# Tuning a nanobody against the BPP1579 RCK domain

The target is the RCK C-terminal domain of BPP1579, an uncharacterized transporter from Bordetella parapertussis.

Target sequence: PNVDDAGLTAFHPFDLRAYRVENPESIGKTVQQFRTRFPQYQVVNVERGDQLLGPSAETVLQQGDVVALGGRLEEMTANMGMLGPE

Starting nanobody, numbered sequentially along the chain: QVQLQESGGGLVQAGGSLRLSCTTSGFKSPIYVSSWFRQAPGEEREFVGAILNVFDLTDYADSVKGRFTISRDNAKNTFYLQMNSLKTEDTAVYYCAAVELRIERGPRIKLTTYWGQGTQVTVSS

Computed backbone of the complex, before any changes:
Amino acid sequence: PNVDDAGLTAFHPFDLRAYRVENPESIGKTVQQFRTRFPQYQVVNVERGDQLLGPSAETVLQQGDVVALGGRLEEMTANMGMLGPE
Amino acid sequence: QVQLQESGGGLVQAGGSLRLSCTTSGFKSPIYVSSWFRQAPGEEREFVGAILNVFDLTDYADSVKGRFTISRDNAKNTFYLQMNSLKTEDTAVYYCAAVELRIERGPRIKLTTYWGQGTQVTVSS
């Protein structure tokens, strides 16, 4: 791995993407409910405007929130609409 | 201010063990990857091992596999490198590093790497 990537290269099969919450099925759900429904993903962070909400289980997703998700590349491409668009 | 501080380095006999610690402070966003690198005199800094924090997945350089283990204690904001079966070739300055994940405008993932100052490990025969 490259020193500049600080070991990121070791985890190339995993992808990290940001999604805006727009899917009605996700609005109003907690991060824990999302995790239970989609255990193949990890919620890394949730932000609302400029406010860092973090990946707390109790956080309730609202329209316009931005969620950073991690997961294996094939899982990320298979379920692109579960929260909303990138 | 983000800081990483290594500790636990020192002199150890070949075949011995040593545990390095990296205490983190000042992070405003989650740490995505925690890693260890090392640099021997006259050589380039090389990868030792890393943990992908969200999945608890680890990877190690071939030269240390089976001998070194990365772990973390989130309550103490600290991650570790347990070094067993040490060899003289392991002599180096060891650096911890952390990759912070932020979401910025639009939305975009921003990854920022922070480094510690290093701690000397010397393995004597």
């Amino acid at each position: 791995p490259n020193v500049d990537d600080a070991g990121l290269t070791a985890f190339h099969p995993f992808d990290l993407r940001a999604y805006r919450v727009e899917n009605p099925e996700s609005i109003g759900k907690t991060v824990q409910q999302f995790r239970t429904r989609f255990p193949q993903y990890q919620v890394v962070n949730v932000e609302r405007g400029d406010q860092l909400l973090g990946p707390s289980a109790e956080t309730v997703l609202q329209q316009g929130d931005v969620v950073a998700l991690g997961g294996r590349l094939e899982e990320m491409t298979a379920n692109m609409g579960m929260l909303g668009p990138e | 201010q983000v800081q990483l501080q290594e500790s636990g380095g020192g002199l150890v006999q070949a075949g011995g063990s040593l545990r390095l610690s990296c205490t983190t402070s000042g992070f405003k966003s989650p740490i995505y990857v925690s890693s260890w690198f090392r640099q021997a005199p006259g050589e380039e800094r090389e990868f030792v091992g890393a943990i992908l924090n969200v999945f608890d997945l680890t990877d190690y350089a071939d030269s240390v596999k089976g001998r070194f283990t990365i772990s973390r204690d989130n309550a103490k904001n600290t991650f570790y490198l347990q070094m067993n079966s040490l060899k003289t070739e392991d002599t180096a300055v060891y650096y911890c590093a952390a990759v912070e994940l932020r979401i910025e405008r639009g939305p975009r993932i921003k990854l920022t790497t922070y480094w510690g100052q290093g701690t000397q490990v010397t393995v004597s025969s």

All structures and binding changes here are computed predictions, not lab measurements.

## CDR3 and the target's strands

Round 1. Relative to the starting design, would V54G/P107L be expected to raise or lower binding?

Result: Raise it, most likely. The starting nanobody has no reliable placement on the target, but this variant does. Its CDR3 residue Leu107 lies against target strand residues Ala18, Tyr19, Arg20 and Val66, while Gly54 in CDR2 only grazes target Gln42. Leucine plausibly suits the nonpolar parts of that patch, though either mutation could be responsible. The variant becomes the incumbent, the design on which further mutations are made.

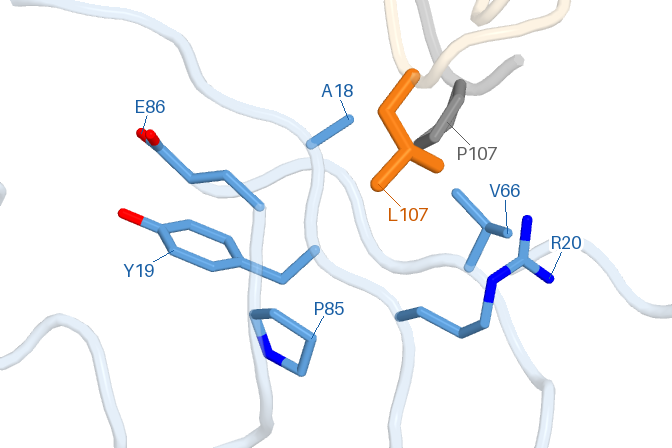
P107L beside target Ala18, Tyr19, Arg20 and Val66, with the old side chain gray, the new one orange and target residues blue. Here and below, any dashes link polar atoms that lie close in one sampled model; some don't hold up in repeat predictions, and the text doesn't count them.

## Around the target's helix

Round 2. Is the V33A/L57I variant predicted to be a better binder than the incumbent?

Result: No, it is predicted to be comparable. Shortening binder Val33 to alanine nearly removes its contact with target Leu8, while Ile57 meets target Phe11 and Phe14 as leucine did. New contacts elsewhere, including a backbone hydrogen bond from binder Asn53 to target Gln42, may compensate. Neither mutation is kept.

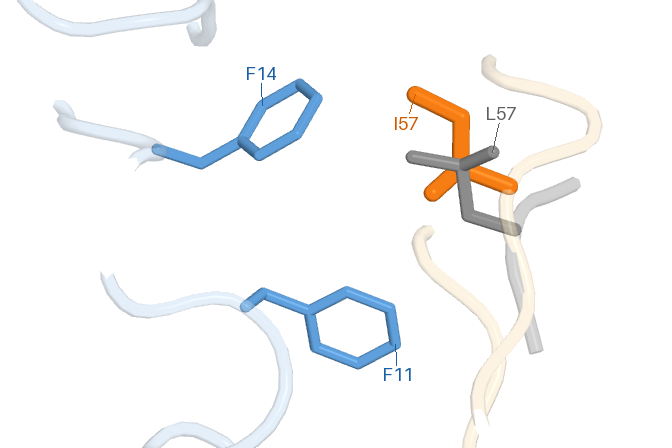
L57I beside target Phe11 and Phe14.

Round 3. What does I51M/D59M do to the modelled interaction?

Result: Nothing notable; the interaction is predicted to hold. Binder position 51 hardly reaches target Phe11 with either side chain. Met59 keeps the aspartate's contact with target Ala10 and adds Phe11, but elsewhere binder Leu111 leaves target Leu16. The extra nonpolar contact brings no evident net benefit, and the incumbent stays.

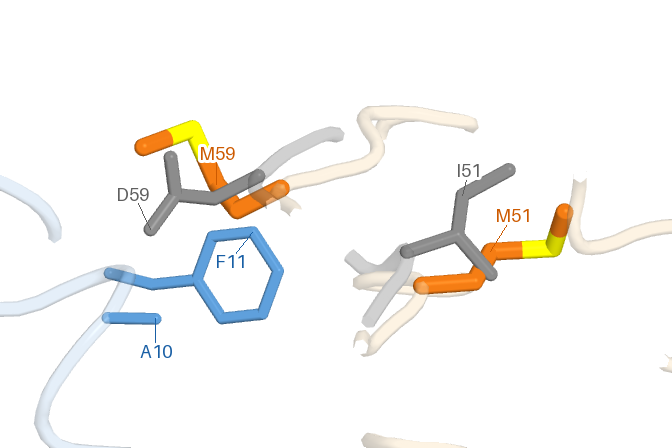
I51M and D59M with target Ala10 and Phe11.

Round 4. Is the P30V/T113N variant expected to bind less well than the incumbent?

Result: No, it is predicted to bind better. Binder Val30 rests on target Asn45 as proline did, while position 113 moves from target Ala6 to Asp5 and Leu8. The nanobody shifts, bringing its Phe37 onto target Leu8 and its Phe47 onto target Phe11, although its Ser35 loses a hydrogen bond. This hydrophobic packing may explain the gain, which cannot be assigned to one mutation. Both are carried forward.

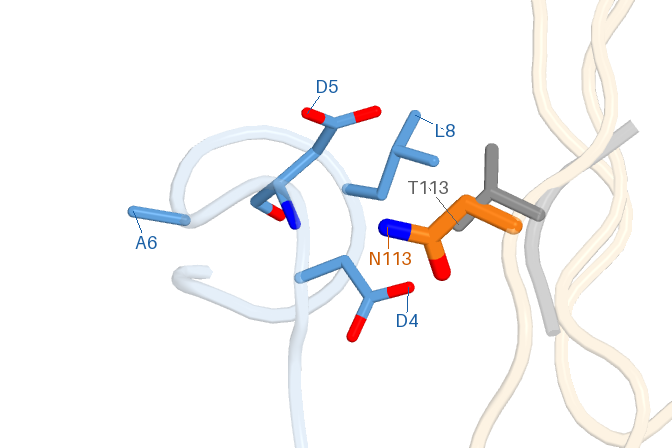
T113N among target Asp4, Asp5, Ala6 and Leu8.

## Along CDR3

Round 5. Could L111N/N113H weaken the interaction?

Result: Yes, it is predicted to weaken it greatly. In the incumbent, Leu111 covers target Leu16 and Asn113 meets target Asp5 and Leu8; the variant cannot be placed reliably at all. Putting a polar amide into a leucine-to-leucine contact is a plausible cause, but the bulkier histidine may also contribute. Both are discarded.

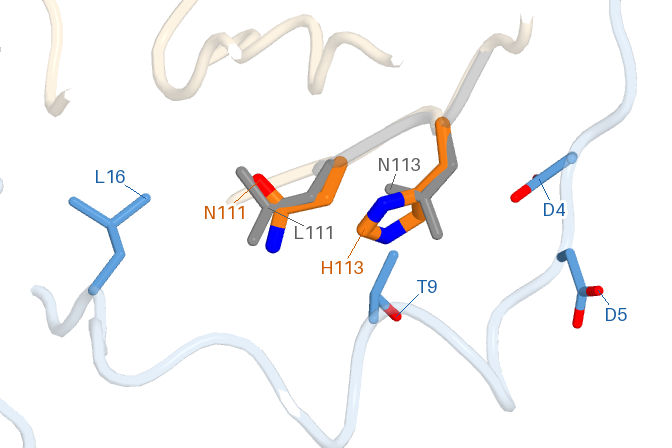
L111N and N113H near target Asp4, Asp5, Thr9 and Leu16, with the old binder overlaid on the new pose.

Round 6. What happens to binding in the I103L/N113V variant?

Result: Predicted binding drops sharply, and again no dependable pose emerges. The incumbent's Ile103 fits among target Ala18, Glu47, Val66 and Ala68, where leucine's different branching may sit poorly. Valine at binder position 113 also removes a polar group beside target Asp5. Either could matter, and the incumbent stands.

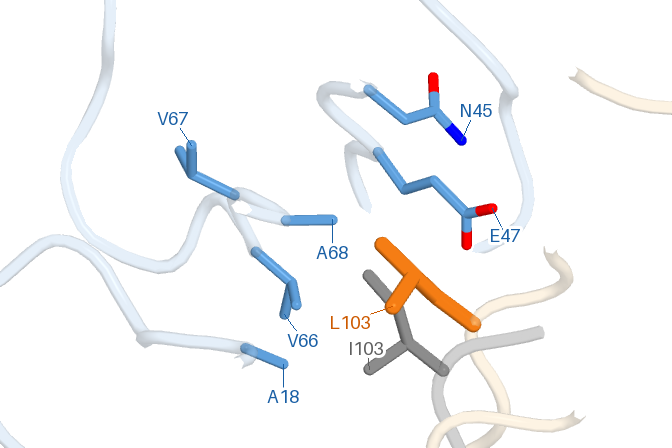
I103L with target Ala18, Glu47, Val66 and Ala68.

## The CDRs across the strands and helix

Round 7. Would Y32L/N53Y be expected to raise or lower binding relative to the incumbent?

Result: Neither; predicted binding is about unchanged. Binder Leu32 keeps the tyrosine's contact with target Leu16 but loses Val44. Binder Tyr53 gives up asparagine's hydrogen bonds with target Gln42 and Val44, and instead leans on Val44 and Pro55 as the pose shifts. New packing may offset the lost bonds. The pair is not adopted.

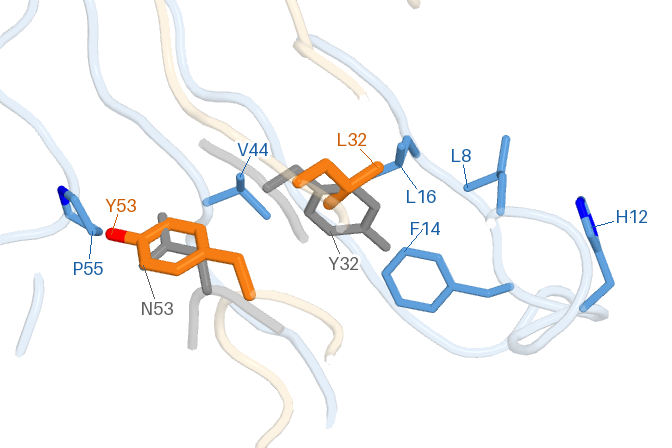
Y32L and N53Y with target residues including Leu16, Val44 and Pro55.

Round 8. Is V30T/L111Y predicted to be the better binder here?

Result: No, it is predicted to be far worse. The nanobody docks differently, and its position 30 loses target Asn45 without finding a steady partner. Binder Tyr111 still touches target Leu16, hydrogen bonds to its backbone and reaches Phe11. Those local gains do not explain the decline, which may reflect the altered docking. Both mutations are dropped.

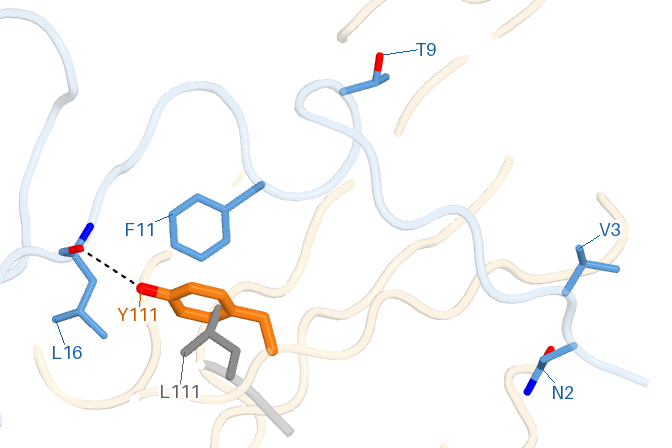
L111Y near target Thr9, Phe11 and Leu16.

Round 9. What does L107M/L111H do to the interaction?

Result: It is predicted to loosen it. In a different pose, binder Met107 keeps target Val66 but leaves the Ala18 to Arg20 stretch for residues including Asn45, Glu47 and Ala68. Binder His111 sits on target Gly7 and Leu8 instead of Leu16. The two leucines may help hold CDR3 in register along the strand, and the incumbent retains them.

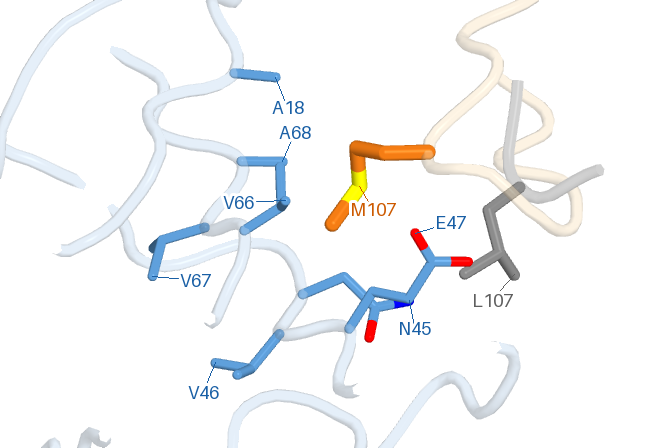
L107M near target Asn45, Glu47, Val66 and Ala68, with the old binder overlaid on the new pose.

Round 10. Is the L52H/V99F variant expected to bind less well than the incumbent?

Result: Yes, slightly less well in the prediction. Binder His52 keeps target Phe11 and Phe14, loses His12 and gains a hydrogen bond to Gln42. Binder Phe99 retains target Leu8 and trades Thr9 for Asp5. Meanwhile binder Phe37 and Phe47 slip off target Leu8 and Phe11, a loss the new bond may not repay. Neither mutation is kept.

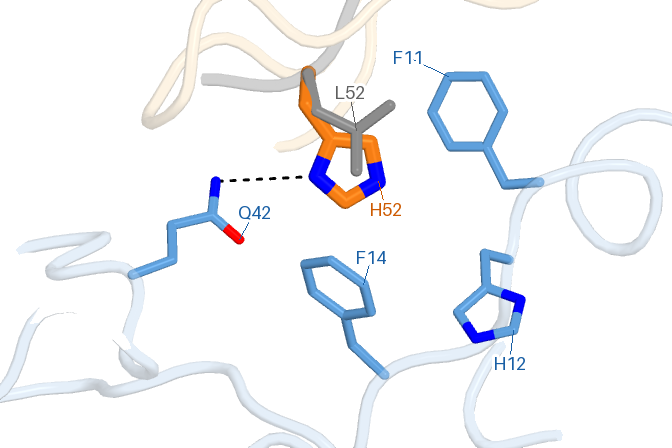
L52H among target Phe11, His12, Phe14 and Gln42.

Round 11. Could L107A/N113Q weaken the interaction?

Result: Yes, the prediction is much weaker. Of the target residues Leu107 covered, the small alanine retains only Val66, though its backbone now bonds to target Asn2. Binder Gln113 leaves target Asp5 and Leu8 to hydrogen bond with Thr9 and touch Phe11. Lost nonpolar surface and a longer amide could both drive the accompanying shift in pose. The incumbent remains.

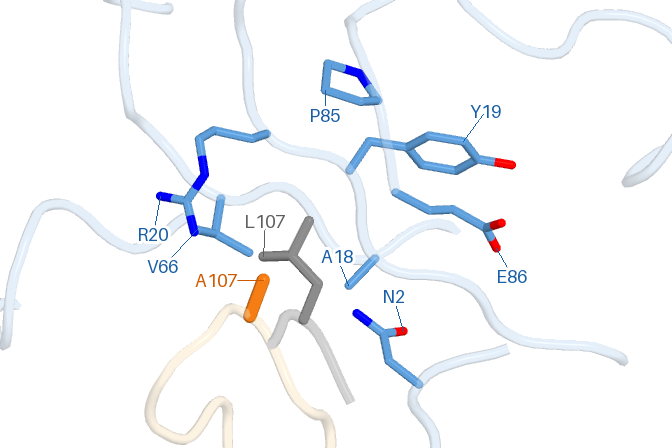
L107A with target Asn2, Ala18, Tyr19, Arg20 and Val66.

Round 12. What happens to binding in the F55Y/I109F variant?

Result: It is predicted to fall steeply. Binder Phe55 only brushed target Arg35 and Gln42, whereas Tyr55 hydrogen bonds to the backbone of target Pro39, Gln40 and Tyr41. Binder Phe109 keeps isoleucine's hold on target Leu16 to Ala18 and adds Ala68. However, the nanobody shifts, pulling its Val30 off target Asn45 and its Ala50 off target Phe11. The larger side chains may gain contacts at the wider interface's expense, and both are discarded.

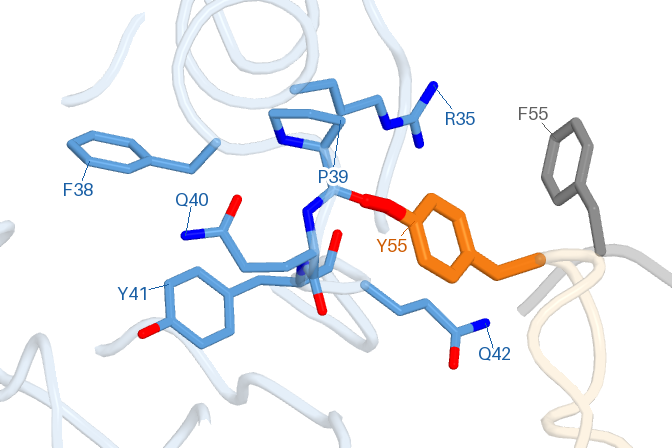
F55Y beside target Arg35, Pro39, Gln40, Tyr41 and Gln42.

Round 13. Relative to the incumbent, would Y32F/I103Y be expected to raise or lower binding?

Result: Lower it, most likely. The pose changes, with binder Phe32 keeping target Leu16 but exchanging Val44 for Asp15 and Gly70. Binder Tyr103 leaves the patch around target Ala18 and Val66, hydrogen bonding to target Asn45 and touching target Leu52. That patch may prefer isoleucine's shape, consistent with round 6, although neither round isolates the position. The incumbent is unchanged.

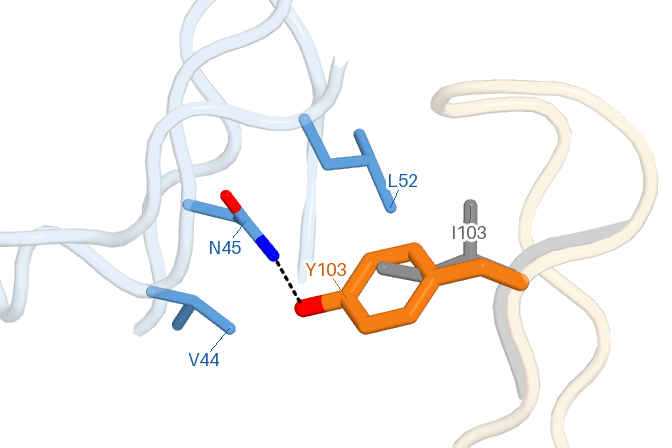
I103Y near target Val44, Asn45 and Leu52, with the old binder overlaid on the new pose.

Round 14. Is the S34A/L57I variant predicted to be the better binder here?

Result: Yes, predicted slightly better. Binder position 34 has no consistent target contact before or after, and position 57 moves from target Phe14 to Phe11. Binder Tyr32 and Val33 gain target Leu8, and binder Ser35 bonds to the backbone of target Ala6, while the phenylalanine contacts gained in round 4 lapse. Since L57I was part of a neutral pair in round 2, Ala34 may help indirectly, or V33A may have masked a benefit there. This variant becomes the incumbent.

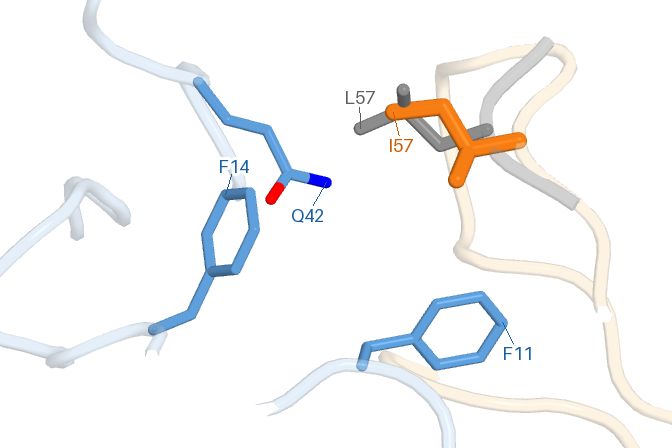
L57I with target Phe11, Phe14 and Gln42.

Round 15. What does Y32V/L107Y do to the interaction?

Result: It is predicted to loosen it severely. Binder Val32 keeps target Leu16 and Val44 but no longer reaches Leu8. Binder Tyr107 touches target Arg20 and Val66, giving up Ala18, Tyr19 and Glu86 as the pose shifts. Alongside the methionine and alanine variants, this suggests that leucine's particular shape matters at 107, though the smaller residue at 32 may share the blame. Neither is kept.

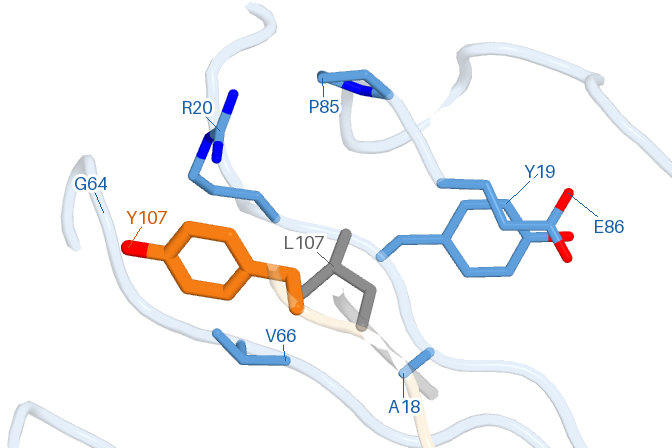
L107Y near target Ala18, Tyr19, Arg20, Val66 and Glu86.

## The target's N-terminal segment

Round 16. Is the V30P/N113Q variant expected to bind less well than the incumbent?

Result: Yes, predicted binding is far poorer. The nanobody docks differently, and its restored Pro30 loses target Asn45. Binder Asn113 had bonded to the backbone of target Asp4 and touched Ala6; Gln113 instead bonds to target Thr9 and Ala10. Glutamine also found Thr9 in round 11, so its extra reach may encourage a less favorable arrangement. The incumbent stays.

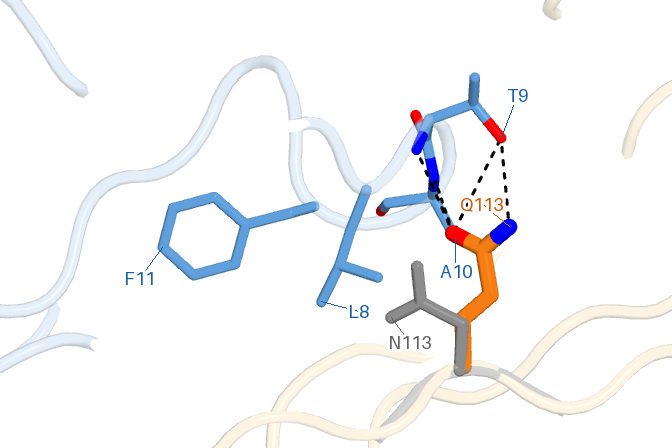
N113Q near target Leu8, Thr9, Ala10 and Phe11, with the old binder overlaid on the new pose.

Round 17. Could T58Y/A97I weaken the interaction?

Result: Unlikely; it is predicted to stay similar. Binder position 58 only skims target Phe11 either way, and Ile97 meets target Ala6 as alanine did. Binder Tyr32 gains target Phe14, while binder Asn113 loses its bond to target Asp4. Both sites appear to tolerate extra bulk without profiting from it, and the pair is not adopted.

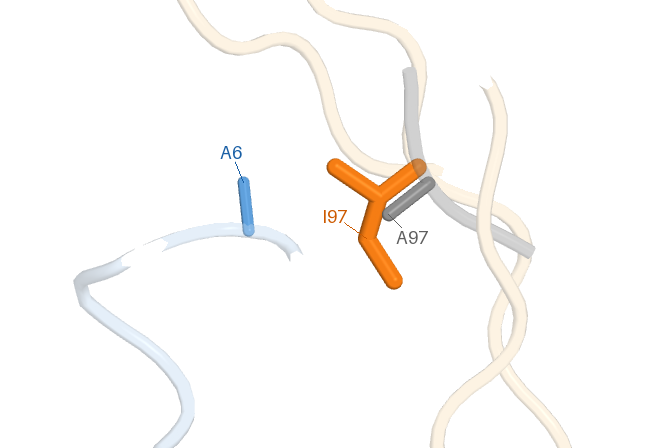
A97I beside target Ala6.

## What this target wants from a binder

The best design overall carries P30V/S34A/V54G/L57I/P107L/T113N. It is predicted to bind far better than the start, with moderate confidence in the modelled interface.

Final sequence: QVQLQESGGGLVQAGGSLRLSCTTSGFKSVIYVASWFRQAPGEEREFVGAILNGFDITDYADSVKGRFTISRDNAKNTFYLQMNSLKTEDTAVYYCAAVELRIERGLRIKLTNYWGQGTQVTVSS

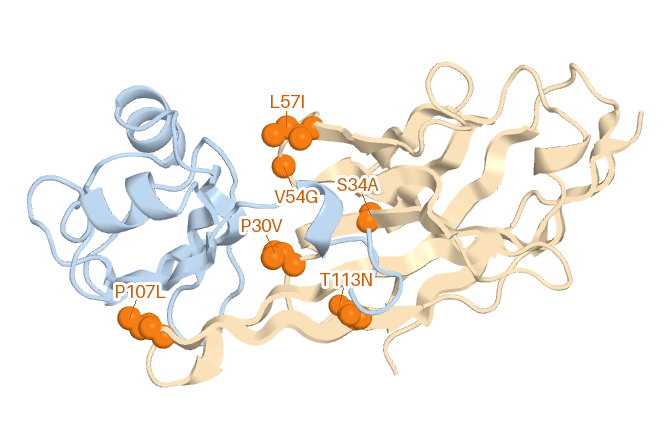
The final complex, with the target pale blue, the binder pale orange and side chains that differ from the start shown as orange spheres.

Because mutations came in pairs, preferences at single positions are inferences. On the target's strands, the predictions favor branched aliphatic side chains in CDR3: Leu101 against target Leu16 and Ala68, Ile103 and Leu107 around target Ala18 and Val66, and Ile109 and Leu111 against target Leu16. In CDR1, they favor Val30 against target Asn45.

Around the helix, they favor mostly nonpolar cover, with binder Tyr32 and Val33 on target Leu8, and binder Ala50, Leu52 and Ile57 on target Phe11. Framework Phe37 and Trp115 cover target Val3 and Ala6, while the binder's short polar Ser35 and Asn113 hydrogen bond to the nearby target backbone.

The predictions disfavor pairs that replace binder Ile103, Leu107 or Ile109, put polar or aromatic residues at 111, or exchange Asn113 for histidine, valine or glutamine. The substitutions tried at binder positions 51, 58, 59 and 97 make little difference. Above all, the predictions favor preserving CDR3's fit on the strands over collecting new hydrogen bonds in a displaced pose.